A small, mixed patch of protein surface poses the problem here. On the target, helices present Asn29, Ile32, His33, Lys59, Gln63 and Leu66. Beside them, loops carry Gly34 and Ala35, whose tiny side chains leave little to grip but backbone, and Trp67, a broad aromatic surface. Arg36 adds a positive charge from a strand. A binder must satisfy greasy, polar and charged neighbors at once. The target is ribonuclease VapC from an Acidobacteriota bacterium, a member of a family known as the toxins of toxin–antitoxin pairs.

The binder is a nanobody, and both chains are numbered sequentially from their first residue. Every structure and binding effect described here is computed, not measured.

Target sequence: MAEHAEVLVDSSVWVDYFNGEDEAVERLNFLIHGARILVCGQIRQEVLQGSRDEKAFAKVEKQMALWESIPEEPADFTEAAHLFARLRWKGMTIPPSDCLIAAVAIRKNLLLYTSDADFDEIPRLRRYKP

Starting nanobody: QVQLQESGGGLVQPGGSLRLSCAASGRTSNILSMSWFRQAPGKEREFVATAYSDGDRTFYADSVQGRFTVSRDNAKNTVYLQMNSLKPEDTAVYYCAILIRDPDGELEKYWGQGTQVTVSS

Predicted complex (target, then binder):
């Protein structure tokens, strides 16, 4: 299994987890048992903004607050812009938010756990494989 | 609810050692991890070390790797931090934190009150 993992867990995984998707629940529960789980501000926003009402928002916010934050830094925005631009020059369009998440993961040398295939195109990005 | 009781802080000279303890009591039936954090004056709280319930897996911040050792006694719900080769930059309030799954399956995090560690010649 993942040994000594420090894992940035992307919003796609959190959304599946909170929706009760069996595979996501099983895998994330296993990861909680033995890995250092981190989130950044962009991930928190993406998870929270999908809430249906104020009660759901507060509940998800409380659960997301359990995990360590990696704050974005000004250099992450610059690197995210560079990643986006380099991919676009090669004819690929990746969401700016994915570029920002990738920039944080690269700066902190973290494994990114995501079910979003957009991240497959980003060089130097390490992936957590469940 | 859970109570955390920290001990072992103090004043020590550079190069010295201290051992911190943090005992958890109350509703402690499923502690997933026990961690140490620290906060120096004017700085953000930072991660130091974590011990997980499965097989004594541990993580350390780069700044303490090789000098600090985290361990836990699951029978006593106690986490320890052995701090060796202490440096002035290790001066901080050290906080214990636990992550627990309560009987209802909900995750909760609890923090200790902190214990002061001062490394000064």
């Amino acid at each position: 299994m993942a040994e000594h993992a420090e894992v940035l867990v992307d919003s796609s995984v959190w959304v599946d987890y909170f929706n009760g998707e069996d595979e996501a629940v099983e895998r994330l529960n296993f990861l909680i048992h033995g890995a250092r789980i981190l989130v950044c501000g962009q991930i928190r926003q993406e998870v929270l903004q999908g809430s249906r009402d104020e009660k759901a928002f507060a509940k998800v916010e409380k659960q997301m607050a359990l995990w360590e934050s990696i704050p974005e830094e000004p250099a992450d925005f610059t690197e995210a812009a560079h990643l986006f631009a380099r991919l676009r020059w090669k004819g690929m369009t990746i969401p700016p938010s994915d570029c920002l998440i990738a920039a944080v993961a690269i700066r902190k040398n973290l494994l990114l756990y995501t079910s979003d295939a957009d991240f497959d195109e980003i060089p130097r990005l390490r992936r957590y494989k469940p | 609810q859970v109570q955390l009781q920290e001990s072992g802080g103090g004043l020590v000279q550079p190069g010295g050692s201290l051992r911190l303890s943090c005992a958890a009591s109350g509703r402690t039936s499923n502690i997933l991890s026990m961690s140490w954090f620290r906060q120096a004056p004017g700085k953000e709280r930072e991660f130091v070390a974590t011990a997980y319930s499965d097989g004594d897996r541990t993580f350390y911040a780069d700044s303490v790797q090789g000098r600090f050792t985290v361990s836990r006694d699951n029978a006593k719900n106690t986490v320890y931090l052995q701090m060796n080769s202490l440096k002035p930059e290790d001066t901080a309030v050290y906080y214990c934190a636990i992550l627990i799954r309560d009987p209802d399956g909900e995750l909760e995090k609890y923090w200790g009150q902190g214990t002061q560690v001062t490394v000064s010649s």

In the starting model, the binder's CDR2 covers the His33 to Arg36 stretch with Tyr52, Asp54 and Phe59, while framework Phe47 also meets Arg36. Its CDR3 reaches the helical side: Leu99 and Leu107 lie against Trp67, and Arg101 hydrogen-bonds to Asn29. This design is the first baseline.

Round one makes a substitution in CDR2, Arg57 to Ser. Predicted binding affinity following this change turns out far lower. In the baseline, the binder's Arg57 only grazes the target's Ala2 and Gly34, and with Ser57 the model no longer settles on a reliable placement, so there are no new contacts to read. Such slight contacts don't explain so large a drop; the loss of a long, charged side chain may contribute. Arg57 stays.

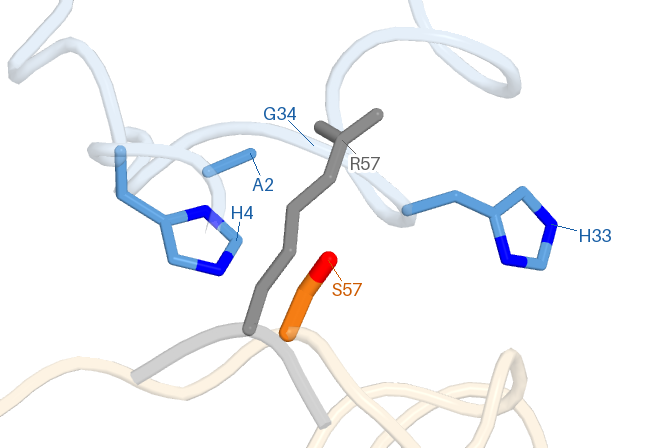
Arg57 to Ser in close-up, with the old side chain gray, the new one orange and target residues Ala2, His4, His33 and Gly34 blue. Here and below, any dashes link polar atoms that lie close in one sampled model; the description keeps to bonds found in a majority of the models.

Round two turns to CDR3, with Glu106 to Leu. The complex formed by the target and the binder bearing this substitution is predicted to be much looser than with the baseline. Glu106 lightly touches the target's Gln63, and the Leu106 variant has no dependable modelled interface. Leucine offers neither charge nor hydrogen bonding beside that polar glutamine, which may be part of the cost. The baseline keeps Glu106.

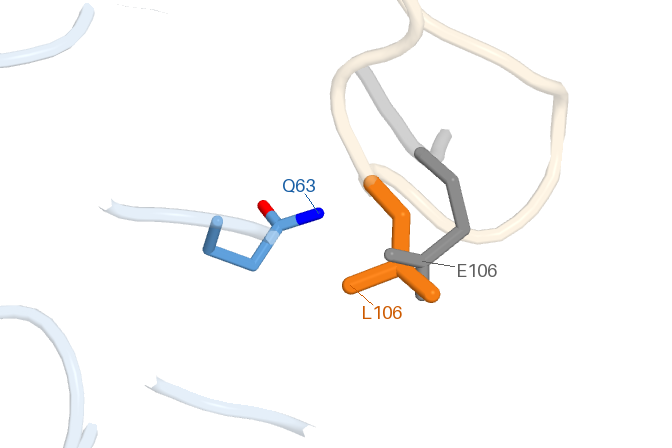
Glu106 to Leu in close-up, with the target's Gln63.

Round three is Phe59 to Ile, in CDR2. One would expect this variant, compared with the baseline, to bind the target more tightly. That is surprising from the contacts alone: Phe59 spreads over the target's His4, Ala5, Glu6, Ala35 and Arg36, whereas Ile59 keeps only Ala35. The contact list doesn't explain the gain, though a smaller aliphatic side chain may simply suit the small Ala35 better. Ile59 is carried forward into the new baseline.

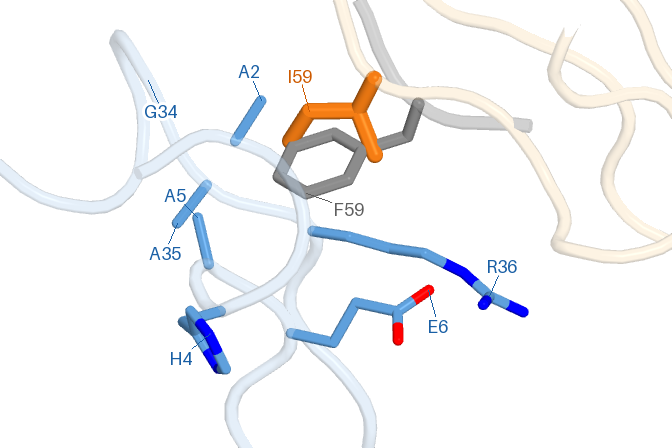
Phe59 to Ile in close-up, with target residues Ala2, His4, Ala5, Glu6, Gly34, Ala35 and Arg36.

Round four replaces another CDR2 aromatic, Tyr52 to His. Benchmarked against the baseline, this variant is predicted to rank lower for binding. Tyr52 lies against the target's His33, Gly34 and Ala35, and its side chain hydrogen-bonds to the backbone of Ala35 and Arg36. His52 still meets His33 and Gly34 but loses Ala35 and both hydrogen bonds. Histidine is the smaller ring, and probably cannot cover the same ground. Tyr52 remains.

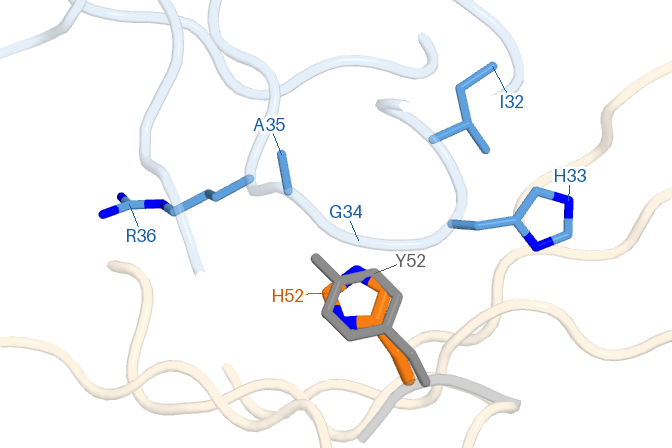
Tyr52 to His in close-up, with target residues Ile32, His33, Gly34, Ala35 and Arg36.

Round five trims a CDR3 side chain, Leu99 to Val. The predicted affinity flag reads down, and steeply. Leu99 sits against the target's Trp67; once it is valine, the model cannot place the interface with confidence. Valine is just as greasy but smaller, so the likely inference is that it fills too little of the space beside the tryptophan. The baseline retains Leu99.

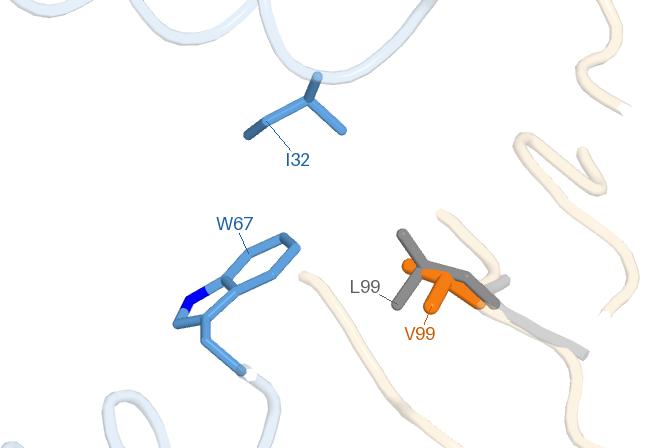
Leu99 to Val in close-up, with target residues Ile32 and Trp67.

Round six changes a charged CDR2 residue, Asp54 to Pro. In the model, this substitution makes binding stronger. Yet the contacts hardly move: Asp54 skims the target's His33, and so does Pro54. They leave the improvement unexplained. Proline carries no charge, so perhaps the aspartate's charge was of no benefit here. Pro54 joins Ile59 in the new baseline.

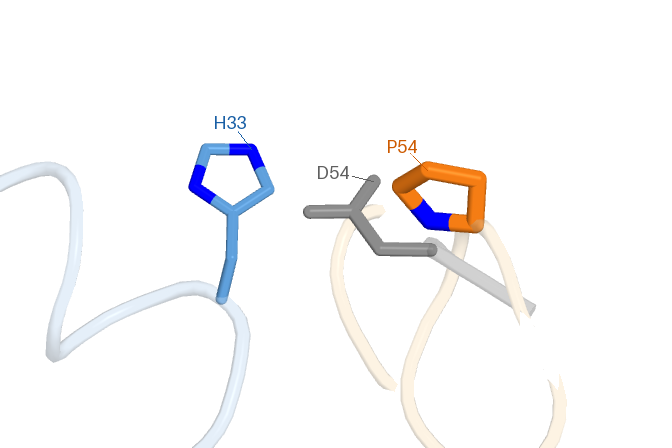
Asp54 to Pro in close-up, with the target's His33.

Round seven returns to position 52 with Tyr52 to Ser. Predicted binding affinity following this substitution turns out far lower. Ser52 still touches the target's His33 but gives up Gly34, Ala35 and the two backbone hydrogen bonds that tyrosine makes. The damage spreads, too, as the binder's Leu32 in CDR1 loses its own contact with His33. Serine is probably too small to fill the space tyrosine occupies. The baseline still carries Tyr52.

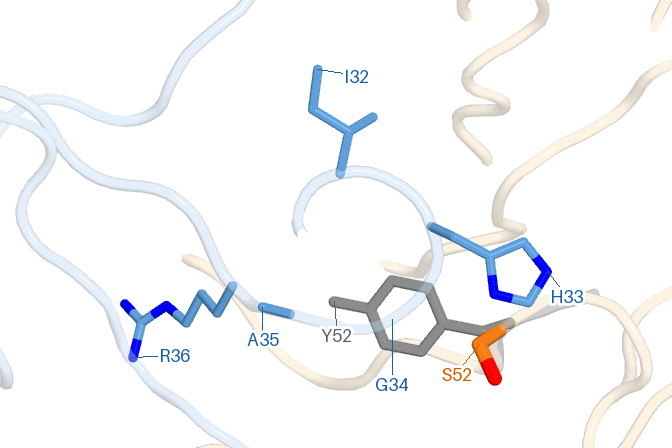
Tyr52 to Ser in close-up, with target residues Ile32, His33, Gly34, Ala35 and Arg36.

Round eight is Lys109 to Gln, near the end of CDR3. The complex formed by the target and this variant is predicted to be much looser than with the baseline. The side chain of Lys109 hydrogen-bonds to the backbone of the target's Leu66, but the Gln109 model gives no trustworthy interface in which to look for a replacement. Glutamine can also hydrogen-bond, but it is shorter and uncharged, so reach or charge may be what is missing. Lys109 stays in place.

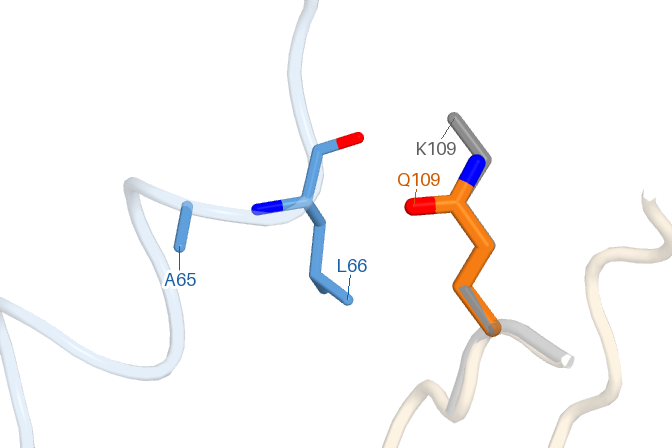
Lys109 to Gln in close-up, with the variant laid onto the earlier design's pose beside target residues Ala65 and Leu66.

Round nine tries the neighboring position, Glu108 to Ile. One would expect this variant, compared with the baseline, to bind the target about as tightly. Glu108 makes only marginal contact with the target's Leu66, and Ile108 does the same. With so little at stake in the interface, trading charge for grease seems to matter little. The substitution is not carried forward, so Glu108 remains.

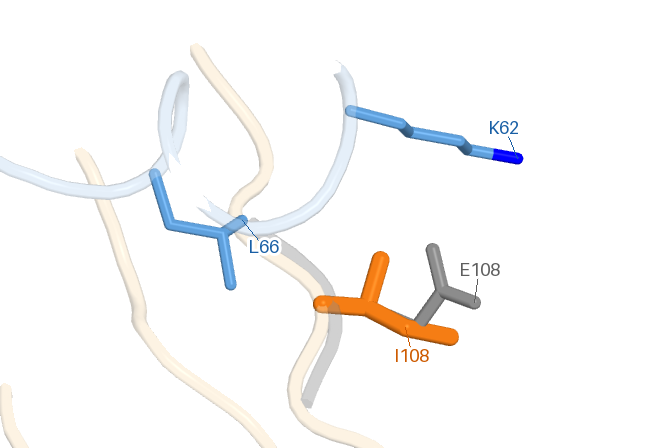
Glu108 to Ile in close-up, with target residues Lys62 and Leu66.

Round ten stays there with Glu108 to Arg. Benchmarked against the baseline, this variant is predicted to rank about equally for binding. The slight touch on Leu66 gives way to an arginine close to the target's Lys62, two positive charges that should repel. That the prediction barely responds suggests the repulsion is weak at this spot. Glu108 is kept again.

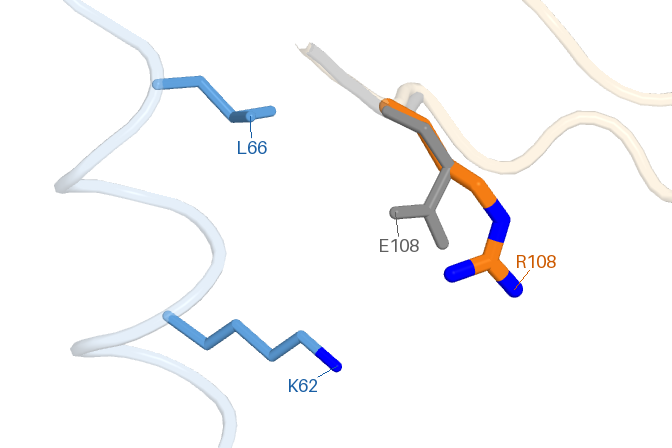
Glu108 to Arg in close-up, with target residues Lys62 and Leu66.

Round eleven pairs two CDR2 substitutions, Tyr52 to Phe and Ile59 to Phe. The predicted affinity flag reads down. Phe52 still covers the target's His33, Gly34 and Ala35, but without a hydroxyl it loses the hydrogen bonds to the backbone of Ala35 and Arg36. Phe59 trades Ala35 for Glu6 and Arg36. Elsewhere, the binder's Leu32 lets go of His33 and its Arg57 lets go of Gly34. The lost hydrogen bonds are a plausible cause, but the pair cannot show how much each substitution contributes. Tyr52 and Ile59 both stay.

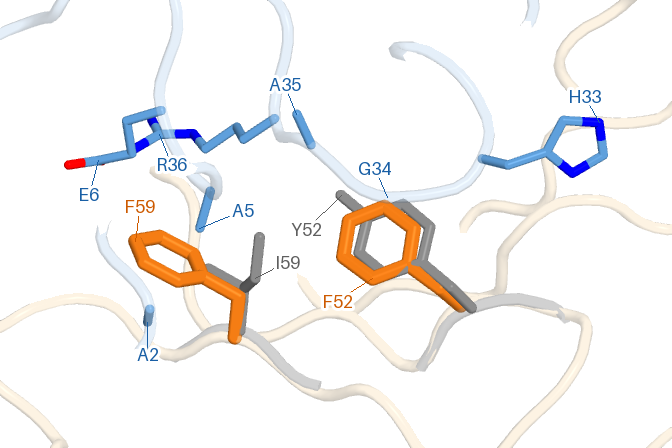
Tyr52 to Phe and Ile59 to Phe in close-up, with target residues Ala2, Ala5, Glu6, His33, Gly34, Ala35 and Arg36.

Round twelve goes back to CDR3 for Arg101 to Leu. In the model, this substitution makes binding much weaker. Arg101 hydrogen-bonds to the target's Asn29, and leucine, with a purely hydrocarbon side chain, cannot. The variant's interface is also too uncertain to interpret, so the lost bond is the likeliest reason rather than a demonstrated one. The baseline holds on to Arg101.

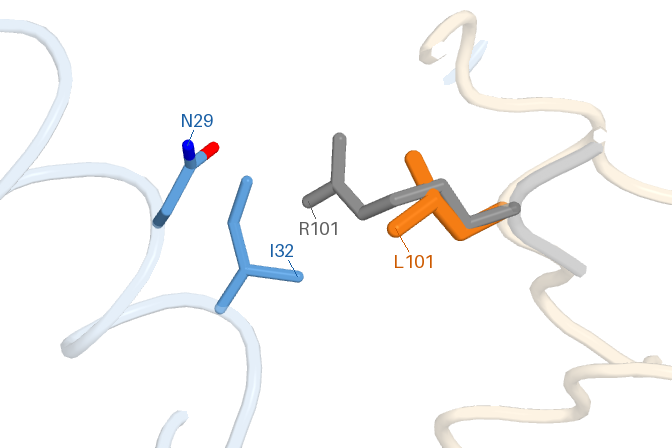
Arg101 to Leu in close-up, with target residues Asn29 and Ile32.

Round thirteen combines Leu32 to Ile in CDR1 with Leu107 to Tyr in CDR3. Predicted binding affinity following the two substitutions turns out higher. Ile32 rests against the target's His33 just as Leu32 did. Position 107 changes more: Leu107 touches Leu66 and Trp67, while Tyr107 lies against Ile32, His33 and Trp67 and hydrogen-bonds to Asn29 and His33. The binder's Ile59 also gains Ala5, though Arg101 loses its bond to Asn29. Tyrosine's mix of aromatic surface and polarity fits these neighbors, but no variant here separates the two changes. Both enter the new baseline.

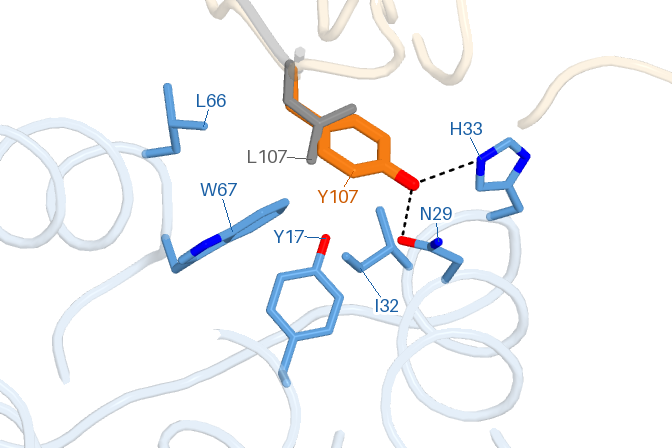
Leu107 to Tyr in close-up, with target residues Tyr17, Asn29, Ile32, His33, Leu66 and Trp67.

Round fourteen pairs Ile32 to Tyr with Glu106 to Leu. The complex formed by the target and this double variant is predicted to be much looser than with the baseline. Ile32 had rested against the target's His33, and Glu106 had lightly touched Lys59 and Gln63; the variant offers no reliable contacts for either. Losing a negative charge near Lys59 may hurt, in keeping with round two, but the share owed to Tyr32 is unknown. Ile32 and Glu106 remain.

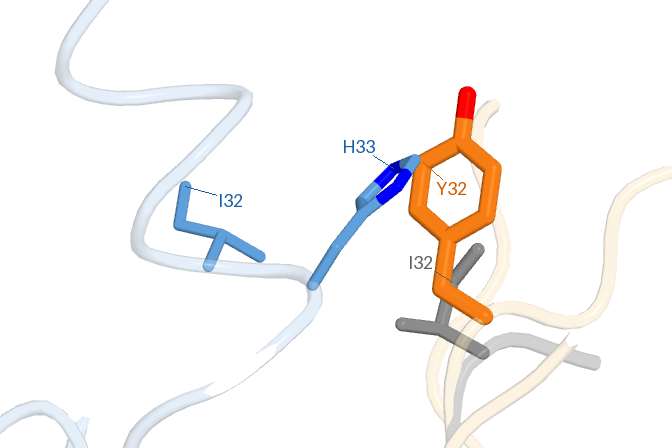
Ile32 to Tyr in close-up, with target residues Ile32 and His33.

Round fifteen revisits CDR3 with Lys109 to Ile. One would expect this variant, compared with the baseline, to bind the target far more weakly. Lys109 now both lies along the target's Leu66 and hydrogen-bonds to its backbone. Isoleucine could supply greasy contact but not the hydrogen bond, which is probably why it fails to substitute, although its modelled interface is too unsure to check. Lys109 is retained.

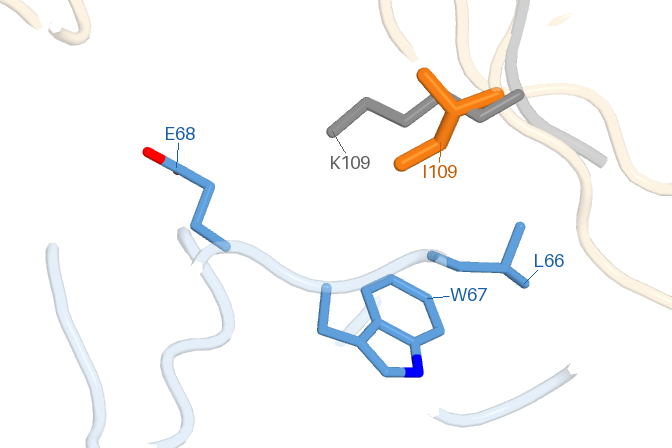
Lys109 to Ile in close-up, with the variant laid onto the earlier design's pose beside target residues Leu66, Trp67 and Glu68.

Round sixteen tests the recently changed position with Tyr107 to Glu. Benchmarked against the baseline, this variant is predicted to rank far lower for binding. Tyr107 had contacts with the target's Ile32, His33 and Trp67 and hydrogen bonds to Asn29 and His33, and no credible set replaces them. Glutamate is polar but has no aromatic ring, and its charge is likely unwelcome beside Ile32 and Trp67. Tyr107 stays.

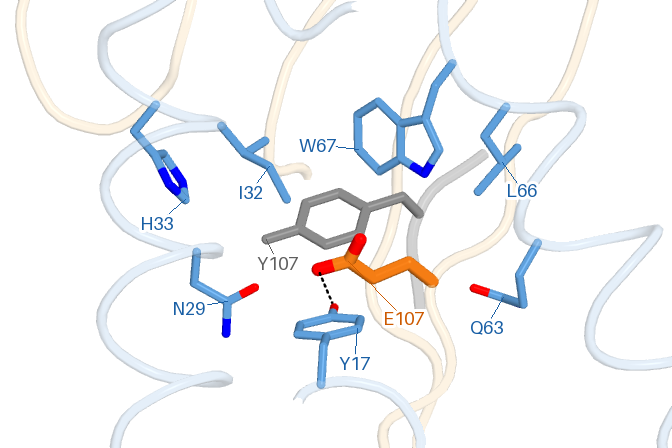
Tyr107 to Glu in close-up, with target residues Tyr17, Asn29, Ile32, His33, Gln63, Leu66 and Trp67.

Round seventeen combines Ile32 to Tyr with Tyr52 to Phe. The predicted affinity flag reads down, again steeply. At stake are Ile32's contact with the target's His33 and Tyr52's contacts with His33, Gly34 and Ala35, plus its hydrogen bonds to the backbone of Ala35 and Arg36. The model gives no firm interface for the pair. Phenylalanine's missing hydroxyl probably costs something, but the bulkier Tyr32 may matter as much. The baseline is unchanged.

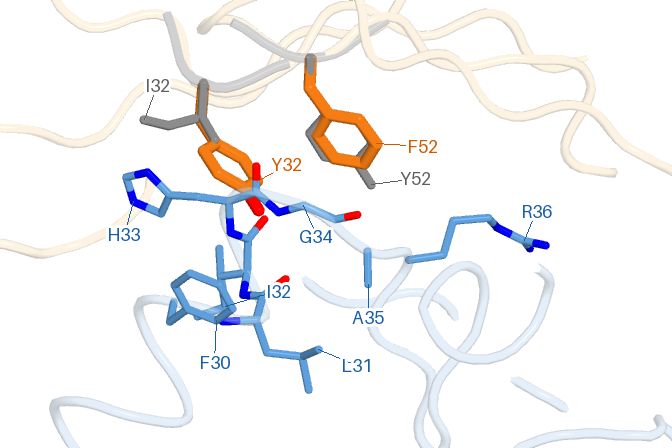
Tyr52 to Phe and Ile32 to Tyr in close-up, with the variant laid onto the earlier design's pose beside target residues Phe30, Leu31, Ile32, His33, Gly34, Ala35 and Arg36.

The best design overall is therefore the one from round thirteen, carrying Ile32, Pro54, Ile59 and Tyr107. It is predicted to bind far better than the starting nanobody, through a confidently modelled interface.

Final nanobody: QVQLQESGGGLVQPGGSLRLSCAASGRTSNIISMSWFRQAPGKEREFVATAYSPGDRTIYADSVQGRFTVSRDNAKNTVYLQMNSLKPEDTAVYYCAILIRDPDGEYEKYWGQGTQVTVSS

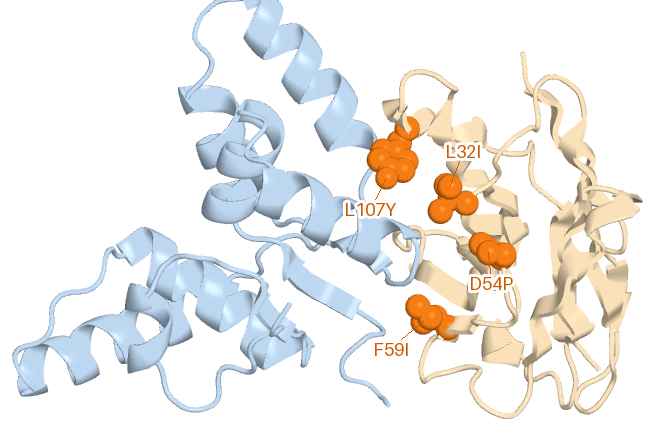
The whole final complex, with the target pale blue, the binder pale orange and the side chains that differ from the start shown as orange spheres.

What does this target want from a binder? Around Gly34, Ala35 and Arg36, the predictions favor tyrosine at binder position 52, which pairs aromatic cover with hydrogen bonds to exposed backbone. Histidine and serine both lose out, and phenylalanine fares poorly in both pairs that include it. Beside it, position 59 favors isoleucine over phenylalanine, and position 54 favors proline over aspartate, though the contacts explain neither preference. Arg57 is worth keeping: in the final model it hydrogen-bonds to the backbone of His4 and Gly34.

On the helical side, Trp67 calls for a full-sized leucine at position 99, as even valine is predicted to fall short. Tyrosine at 107 suits the mixed company of Asn29, Ile32, His33 and Trp67, while glutamate does not; its advantage over leucine was seen only alongside Ile32. Lys109 should keep its length and charge near Leu66, and Arg101 its polar reach, even though its bond to Asn29 is absent from the final model. Glu106 is best left acidic near Lys59 and Gln63.

The predictions advise against tyrosine at position 32, with the caveat that it was tried only in company. Position 108 tolerates glutamate, isoleucine or arginine about equally, so it is a sensible place to adjust other properties. The broader lesson is that counting contacts is not enough: two favorable substitutions added none, while several positions with only light contacts proved costly to change.